Elongin-B is a ubiquitin-like protein that partners with Elongin-C. The site addressed here by an antibody Fv spanned several of its strands, a neighbouring helix and nearby loops.

Target sequence: NTSQDVFLMIRRHKTTIFTDAKESSTVYELKRIVEGILKRPPEEQRLYKDDQLLEDTKTLGDCGFTSQTARPQAPATVGLALRTA

Starting Fv: VH: EVQLVQSGAEVKKPGESLNISCKASGYTFTDYFIAWVRQLPGKGLEWMGIIDPEDSDTRYSPSFQGQVTISADKSISTAYLQWRSLKASDSAVYYCARQEGPFWEFDLWGRGTLVTVSS VL: QSVLTQPPSVSGAPGQRVTISCAGSSSSIGRFLGMYWYQQLPGTAPKLLIYGYAKRASGVPDRFSGSKSGTSASLAITGLQAEDEADYYCQSLDLGEDAYIVFGTGTKVTVL

Backbone model:
């Protein structure tokens, strides 16, 4: 696999998670990273690019995250919402 | 002034207990996590564990689980690192550091507490 | 506990560029999340230089820059100055069953 890296800021309210992943990684895989940190399962997470809800089975590349736009100096923002209760 | 003020240097014997402190000022203590970091003489930095002062939720590095106790008293904006029984190998500088969020950067550090344990 | 390995020392003449590597021992992609760098001047507490991956902390000159690819990262210091002589540590979040903070093994930078 020669897929390029994308650098992300996953943000919820005041929380920021810096992570990197392959363009070929799925949204679901990104939710598993969030789960490891925040202890909330993917089923309780919604991830967004701008105002667009991201589907679990799509790759980050399919969602528009590229190595050219999601860089270490300027990570791309992923919105996070958590289901309360 | 935003700062973490650590208690003074300690000279102890093996088997003695010790409680060192880290007092925060200039910011809302319960908004940030406090971590403790050990630095053995001539060696690198070792993360020991972290506490959320709001509810005292605490997580330890596997290397330090059961070796020390991390605690906080939010009424006086102070975090603590405690040993029940010191060993000579505990001789080191111990830093407290402020951390925004559960595992982010350490943007504010205390000056360190030198602990010397010798017979 | 996982290890972030750094060279024990690097050196350079004033004005030169030095780089400090920081490599994870695991082959798991995404295991080490975020990359942070600290400078520790002799006899002082560490100071944050780089956070996220390559963002500079307030007051840090732009001759310090960070990068990361996979489980490997580096800090570059261009225009090396005498006051840059210090120990440098990388730091990341090690995501296993639980998330733990890991510091690198440390690198002494000597200015010749």

Numbering runs sequentially along each chain, not by an antibody scheme. Nothing was measured in a lab: every structure and every effect described here came from computational prediction.

## Design 1

The predicted affinity of light-chain Tyr53Asn/Lys55Met came out far behind the starting Fv, which remained the working design. Tyr53 had rested against target Phe7, Phe18, Thr19, Asp20 and Pro72, hydrogen bonding to Thr19 and Asp20, while Lys55 leaned on Phe18. The variant could not be placed reliably. Losing the aromatic ring was a plausible cause, though the replacements were not separated.

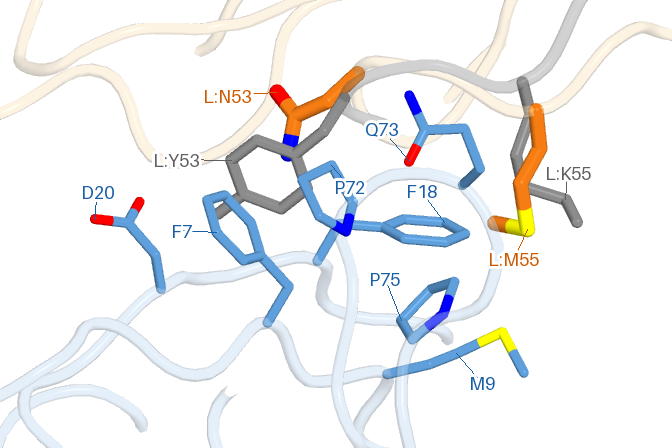
Light-chain Tyr53Asn/Lys55Met near target Phe7, Phe18 and Asp20, with old side chains gray, new ones orange and target residues blue. The close-ups each come from a single predicted structure, whose polar contacts are dashed; the discussion ignores those that don't recur across predictions.

## Design 2

Light-chain Leu33Ile/Tyr53Phe was modeled next, appeared to leave binding about the same, and was not kept. Phe53 gave up the tyrosine's hydrogen bonds but held its packing partners and added target Pro75. Position 33 moved from target Ile37 to Thr19, while heavy-chain Trp104 picked up Ile37. This suggested that the ring at position 53 mattered more than its hydroxyl.

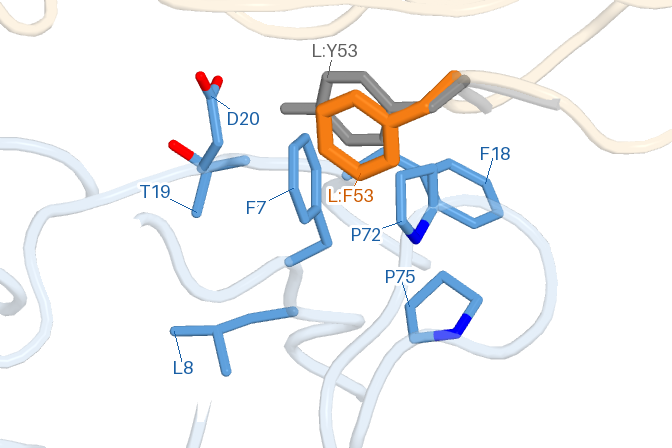
Light-chain Tyr53Phe among target Phe7, Phe18, Pro72 and Pro75.

## Design 3

In the prediction, heavy-chain Trp104His with light-chain Ala54Lys seemed highly unfavorable to binding, and was dropped. Trp104 had covered target Thr15, Thr16 and Ile17, and Ala54 had sat against target Pro72 and Gln73. No dependable complex emerged. Histidine may have covered the strand poorly, or the long, charged lysine may have crowded the loop.

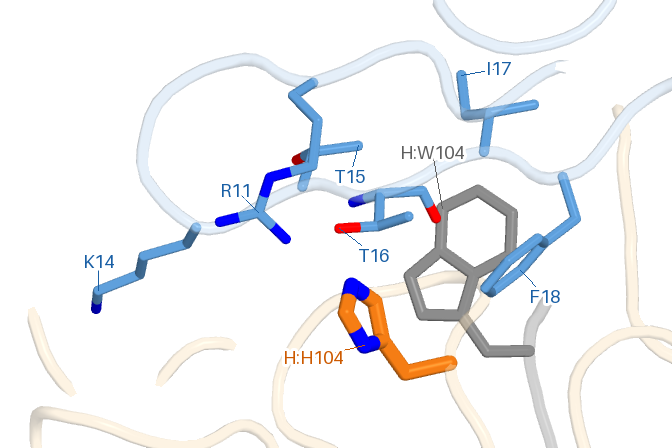
Heavy-chain Trp104His beside target Thr15, Thr16 and Ile17.

## Design 4

Light-chain Tyr53Phe/Gly96Ser seemed not to matter for predicted binding, so the working design stood. Phe53 again traded hydrogen bonds for contact with target Pro75, and position 96 had no lasting contact before or after. Light-chain Leu95 slid from target Ile33 to Ile37, and light-chain Lys55 left target Phe18.

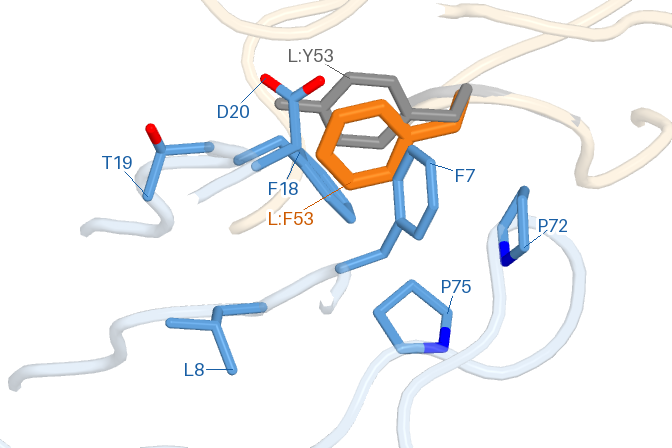
Light-chain Tyr53Phe with target Thr19, Asp20 and Pro75.

## Design 5

Modeled engagement by light-chain Gly52Leu/Leu93Pro waned sharply, and the pair was discarded. Gly52 had only grazed target Phe18, while Leu93 had lain against target Ile37. With no trustworthy binding mode to inspect, the reasons were guesses: leucine might not fit where glycine did, and proline might distort CDR-L3.

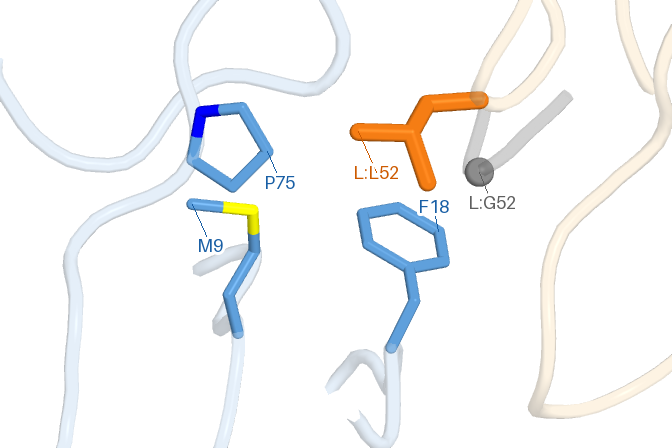
Light-chain Gly52Leu near target Met9, Phe18 and Pro75.

## Design 6

The computed binding call for heavy-chain Trp104Glu with light-chain Tyr53Phe was a gain, making this the working design. Where tryptophan had spread along the strand, Glu104 hydrogen bonded to the backbone and side chain of target Thr16. Phe53 behaved as before.

The Fv also shifted. Heavy-chain Thr30, Phe33 and Asp52 gathered around target Lys14, with Asp52 forming a salt bridge, while light-chain Tyr51 and Lys55 left target Phe18 and light-chain Leu93 left Ile37. Since Tyr53Phe had appeared in neutral pairs, Glu104 was the likelier contributor, although it was not tested alone.

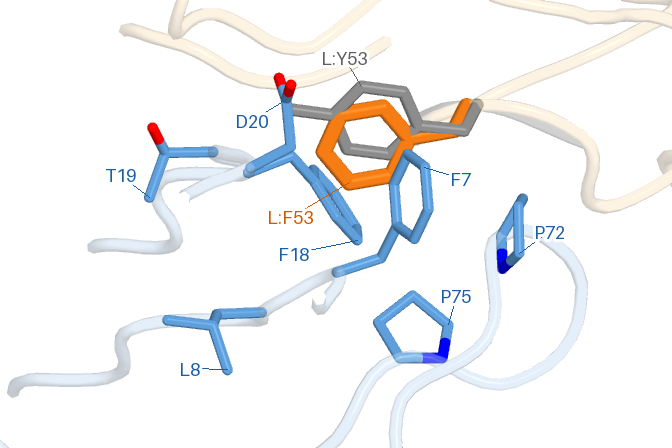
Light-chain Tyr53Phe alongside target Phe7, Phe18 and Pro72.

## Design 7

Heavy-chain Gln99Ser with light-chain Gly96Ser came out ahead in predicted affinity and was carried forward. Neither serine held a steady contact, and Gly96's backbone hydrogen bond to target Lys39 disappeared. Light-chain Leu93 regained target Ile37, but heavy-chain Phe33 and light-chain Phe32 lost contacts. These changes did not readily explain the improvement.

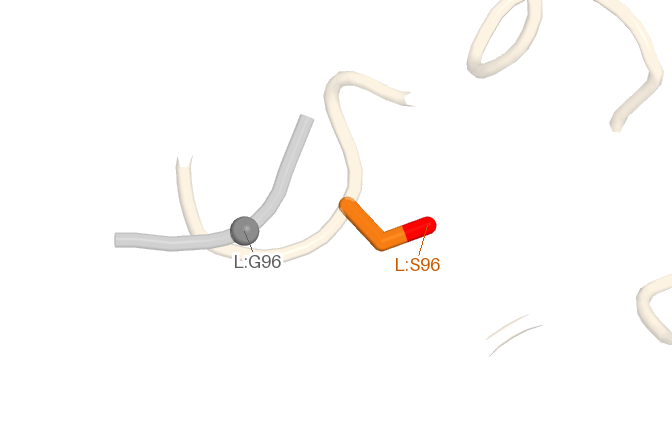
Light-chain Gly96Ser, with the old binder laid onto the new pose and no target residue close enough to draw.

## Design 8

Heavy-chain Glu104Phe with light-chain Leu95Lys appeared to impair modeled binding severely and was rejected. Phe104 touched target Thr16 and Ile17 but could not supply glutamate's hydrogen bonds. Lys95 lost leucine's hold on target Ile37 and merely brushed Ile33. Either the missing bonds or a charge beside the hydrophobic helix face could have been responsible.

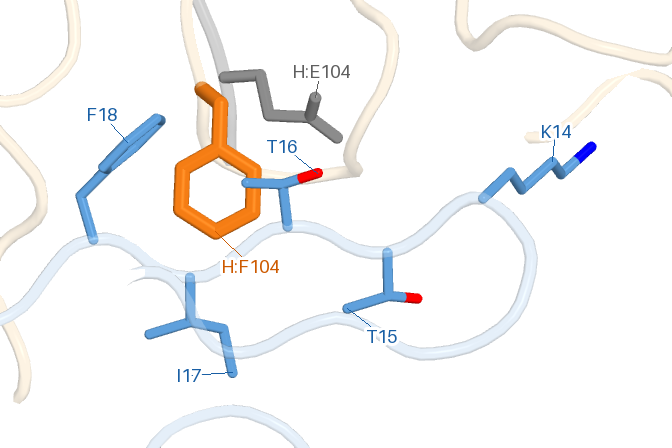
Heavy-chain Glu104Phe beside target Thr16 and Ile17.

## Design 9

Light-chain Leu33Ile/Gly52Ala seemed unfavorable to predicted binding and was set aside. The new isoleucine kept target Thr19 and Ile37 but lost target Ile33, while Ala52 met target Phe18 more fully than glycine had. The branched isoleucine may have reached the helix less well, or even a methyl group may have crowded position 52.

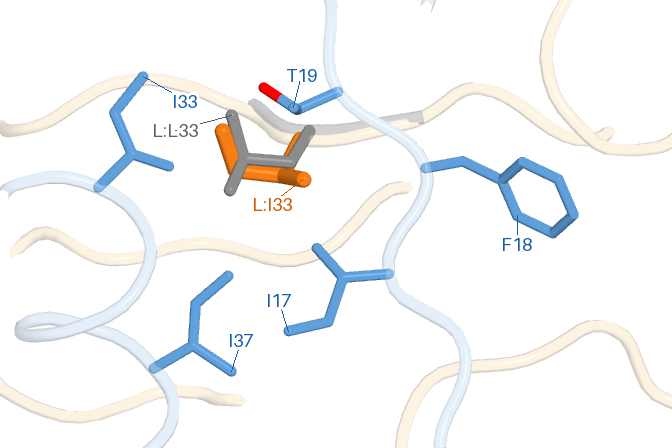
Light-chain Leu33Ile near target Thr19, Ile33 and Ile37.

## Design 10

Light-chain Phe53Tyr/Asp94Leu seemed to help computed binding, and both replacements entered the working design. The restored hydroxyl hydrogen bonded to the backbone of target Thr19 and Asp20 and to the Asp20 side chain. Position 94 stayed out of steady contact, though its neighbour Leu95 gained target Ile33. Heavy-chain Glu104 and light-chain Ala54 lost some hydrogen bonding. The hydroxyl was an appealing explanation, but removing it had looked neutral earlier, so Leu94 may have helped indirectly.

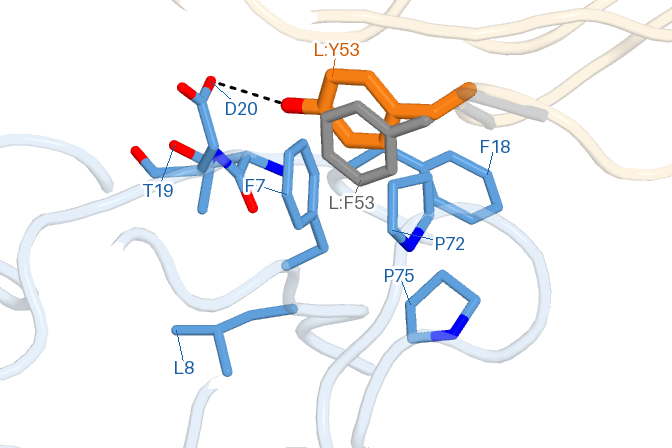
Light-chain Phe53Tyr with target Phe18, Thr19 and Asp20.

## Design 11

With heavy-chain Phe103Ala and light-chain Gly52Tyr, predicted engagement fell steeply, and neither was retained. Ala103 still reached target Ile37 and added Ile17. Tyr52 settled against target Phe18 and Pro75, but light-chain Gly34 lost its backbone bond to Phe18, and light-chain Tyr53 lost its packing against Phe18 and Thr19. The added ring may have wedged the light chain away from the strand.

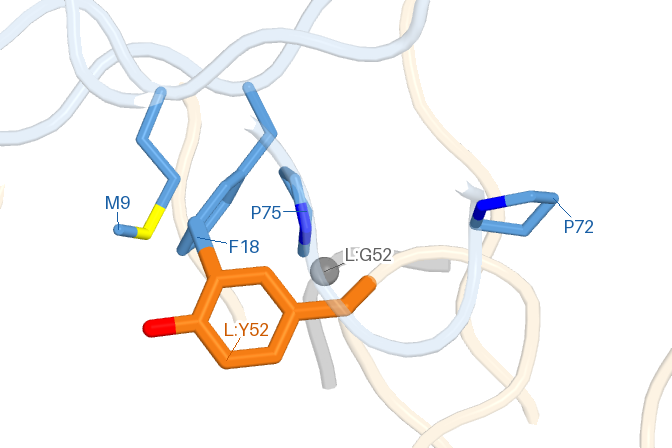
Light-chain Gly52Tyr near target Phe18, Pro72 and Pro75.

## Design 12

The prediction for light-chain Ala54Gly/Ala99Gly was a large loss of binding, leaving the working design unchanged. Gly54 exchanged packing against target Pro72 and Gln73 for a backbone bond to Pro72, and Gly99 scarcely reached target Ile37, where alanine had nestled. Lost methyl contacts and more flexible loops could both have contributed.

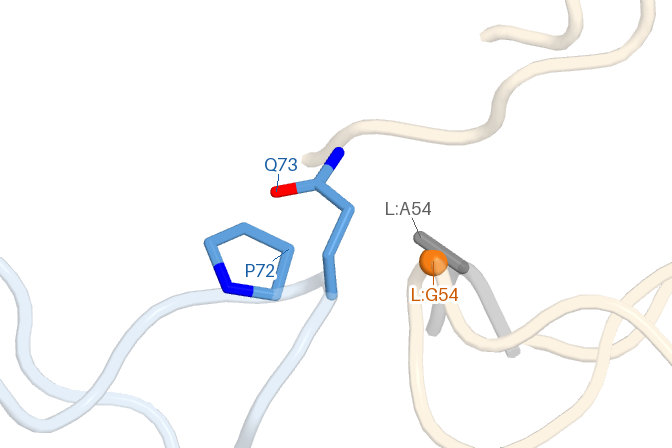
Light-chain Ala54Gly beside target Pro72 and Gln73.

## Design 13

The expected affinity of heavy-chain Phe103Val with light-chain Gly52Arg fell far behind the working design, which stayed. Val103 kept target Ile37 and added Ile17, while Arg52 reached target Met9 and Phe18. Salt bridges around target Lys14 rearranged, and light-chain Gly34 and heavy-chain Glu104 lost their bonds to the target backbone. Bulk at position 52 was again suspect, but so was losing the Phe103 ring.

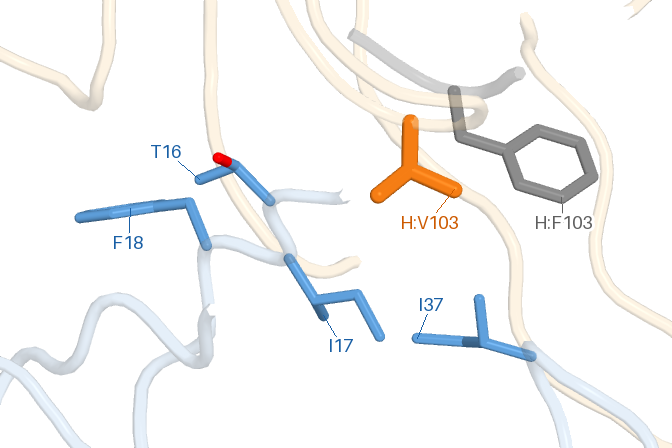
Heavy-chain Phe103Val near target Ile17 and Ile37.

## Design 14

When modeled, light-chain Gly52Asn/Leu93Asn appeared to weaken binding greatly and was not adopted. No reliable complex was obtained. Asparagine may have crowded the spot where Gly52 skimmed target Phe18, and its polar amide was probably a poor substitute for leucine against target Ile37.

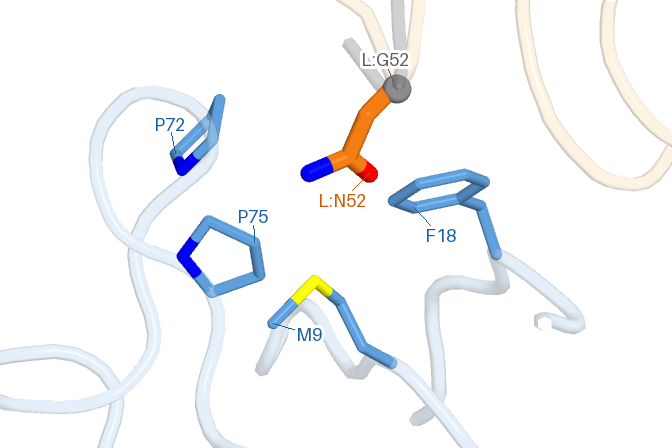
Light-chain Gly52Asn near target Met9, Phe18 and Pro75.

## Design 15

Heavy-chain Glu105Gly with light-chain Glu97Asp seemed favorable to predicted binding and was kept. Position 105 gave up a faint contact with target Phe18, while Asp97 preserved the backbone hydrogen bond to target Lys39. Heavy-chain Thr30, Phe33 and Asp52 took over target Lys14 from heavy-chain Asp31, and heavy-chain Glu104 lost its bond to the target Thr16 backbone. Any benefit was probably indirect, perhaps through a reseated heavy chain.

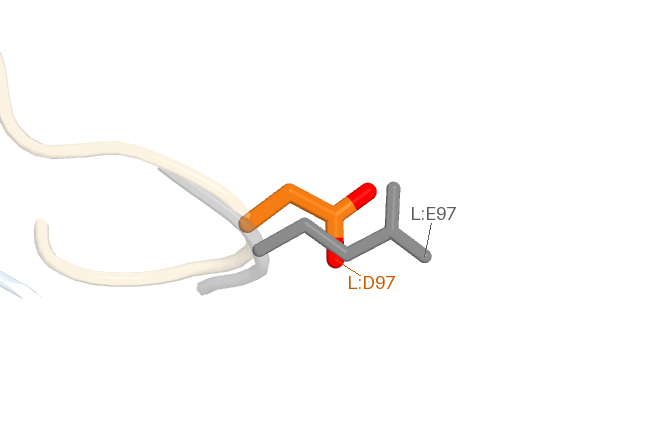
Light-chain Glu97Asp, with no target residue near enough to draw.

## The resulting design

Design 15 was the best overall, predicted to bind far better than the start, with a confidently modeled interface. It carried heavy-chain Gln99Ser/Trp104Glu/Glu105Gly and light-chain Asp94Leu/Gly96Ser/Glu97Asp.

Final Fv: VH: EVQLVQSGAEVKKPGESLNISCKASGYTFTDYFIAWVRQLPGKGLEWMGIIDPEDSDTRYSPSFQGQVTISADKSISTAYLQWRSLKASDSAVYYCARSEGPFEGFDLWGRGTLVTVSS VL: QSVLTQPPSVSGAPGQRVTISCAGSSSSIGRFLGMYWYQQLPGTAPKLLIYGYAKRASGVPDRFSGSKSGTSASLAITGLQAEDEADYYCQSLLLSDDAYIVFGTGTKVTVL

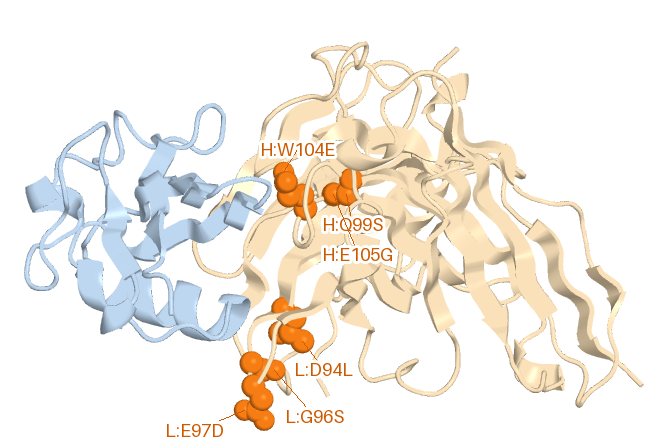
The final complex, with the target pale blue, the binder pale orange and side chains that differ from the start as orange spheres.

Along the target's strands, the predictions favored an aromatic ring at light-chain 53, with tyrosine adding hydrogen bonds, and backbone pairing between light-chain Gly34 and target Phe18. Light-chain Ala54 suited the target's Pro72 loop. The helix around target Ile37 was best met by nonpolar side chains: light-chain Leu93, Leu95 and Ala99, and heavy-chain Phe103.

Complementary charges lined the edges, with heavy-chain Asp52 and Glu54 at target Lys14, light-chain Asp98 at target Lys39, and light-chain Lys68 at target Asp20. The better designs also had glutamate at heavy-chain 104, beside target Thr16.

Because replacements came in pairs, individual blame remained uncertain. The most consistent warning was to leave light-chain Gly52 alone, since every design that enlarged it fared worse. The predictions also disfavored pairs that removed the ring at light-chain 53, trimmed the contacting alanines, or put smaller or polar residues against the helix.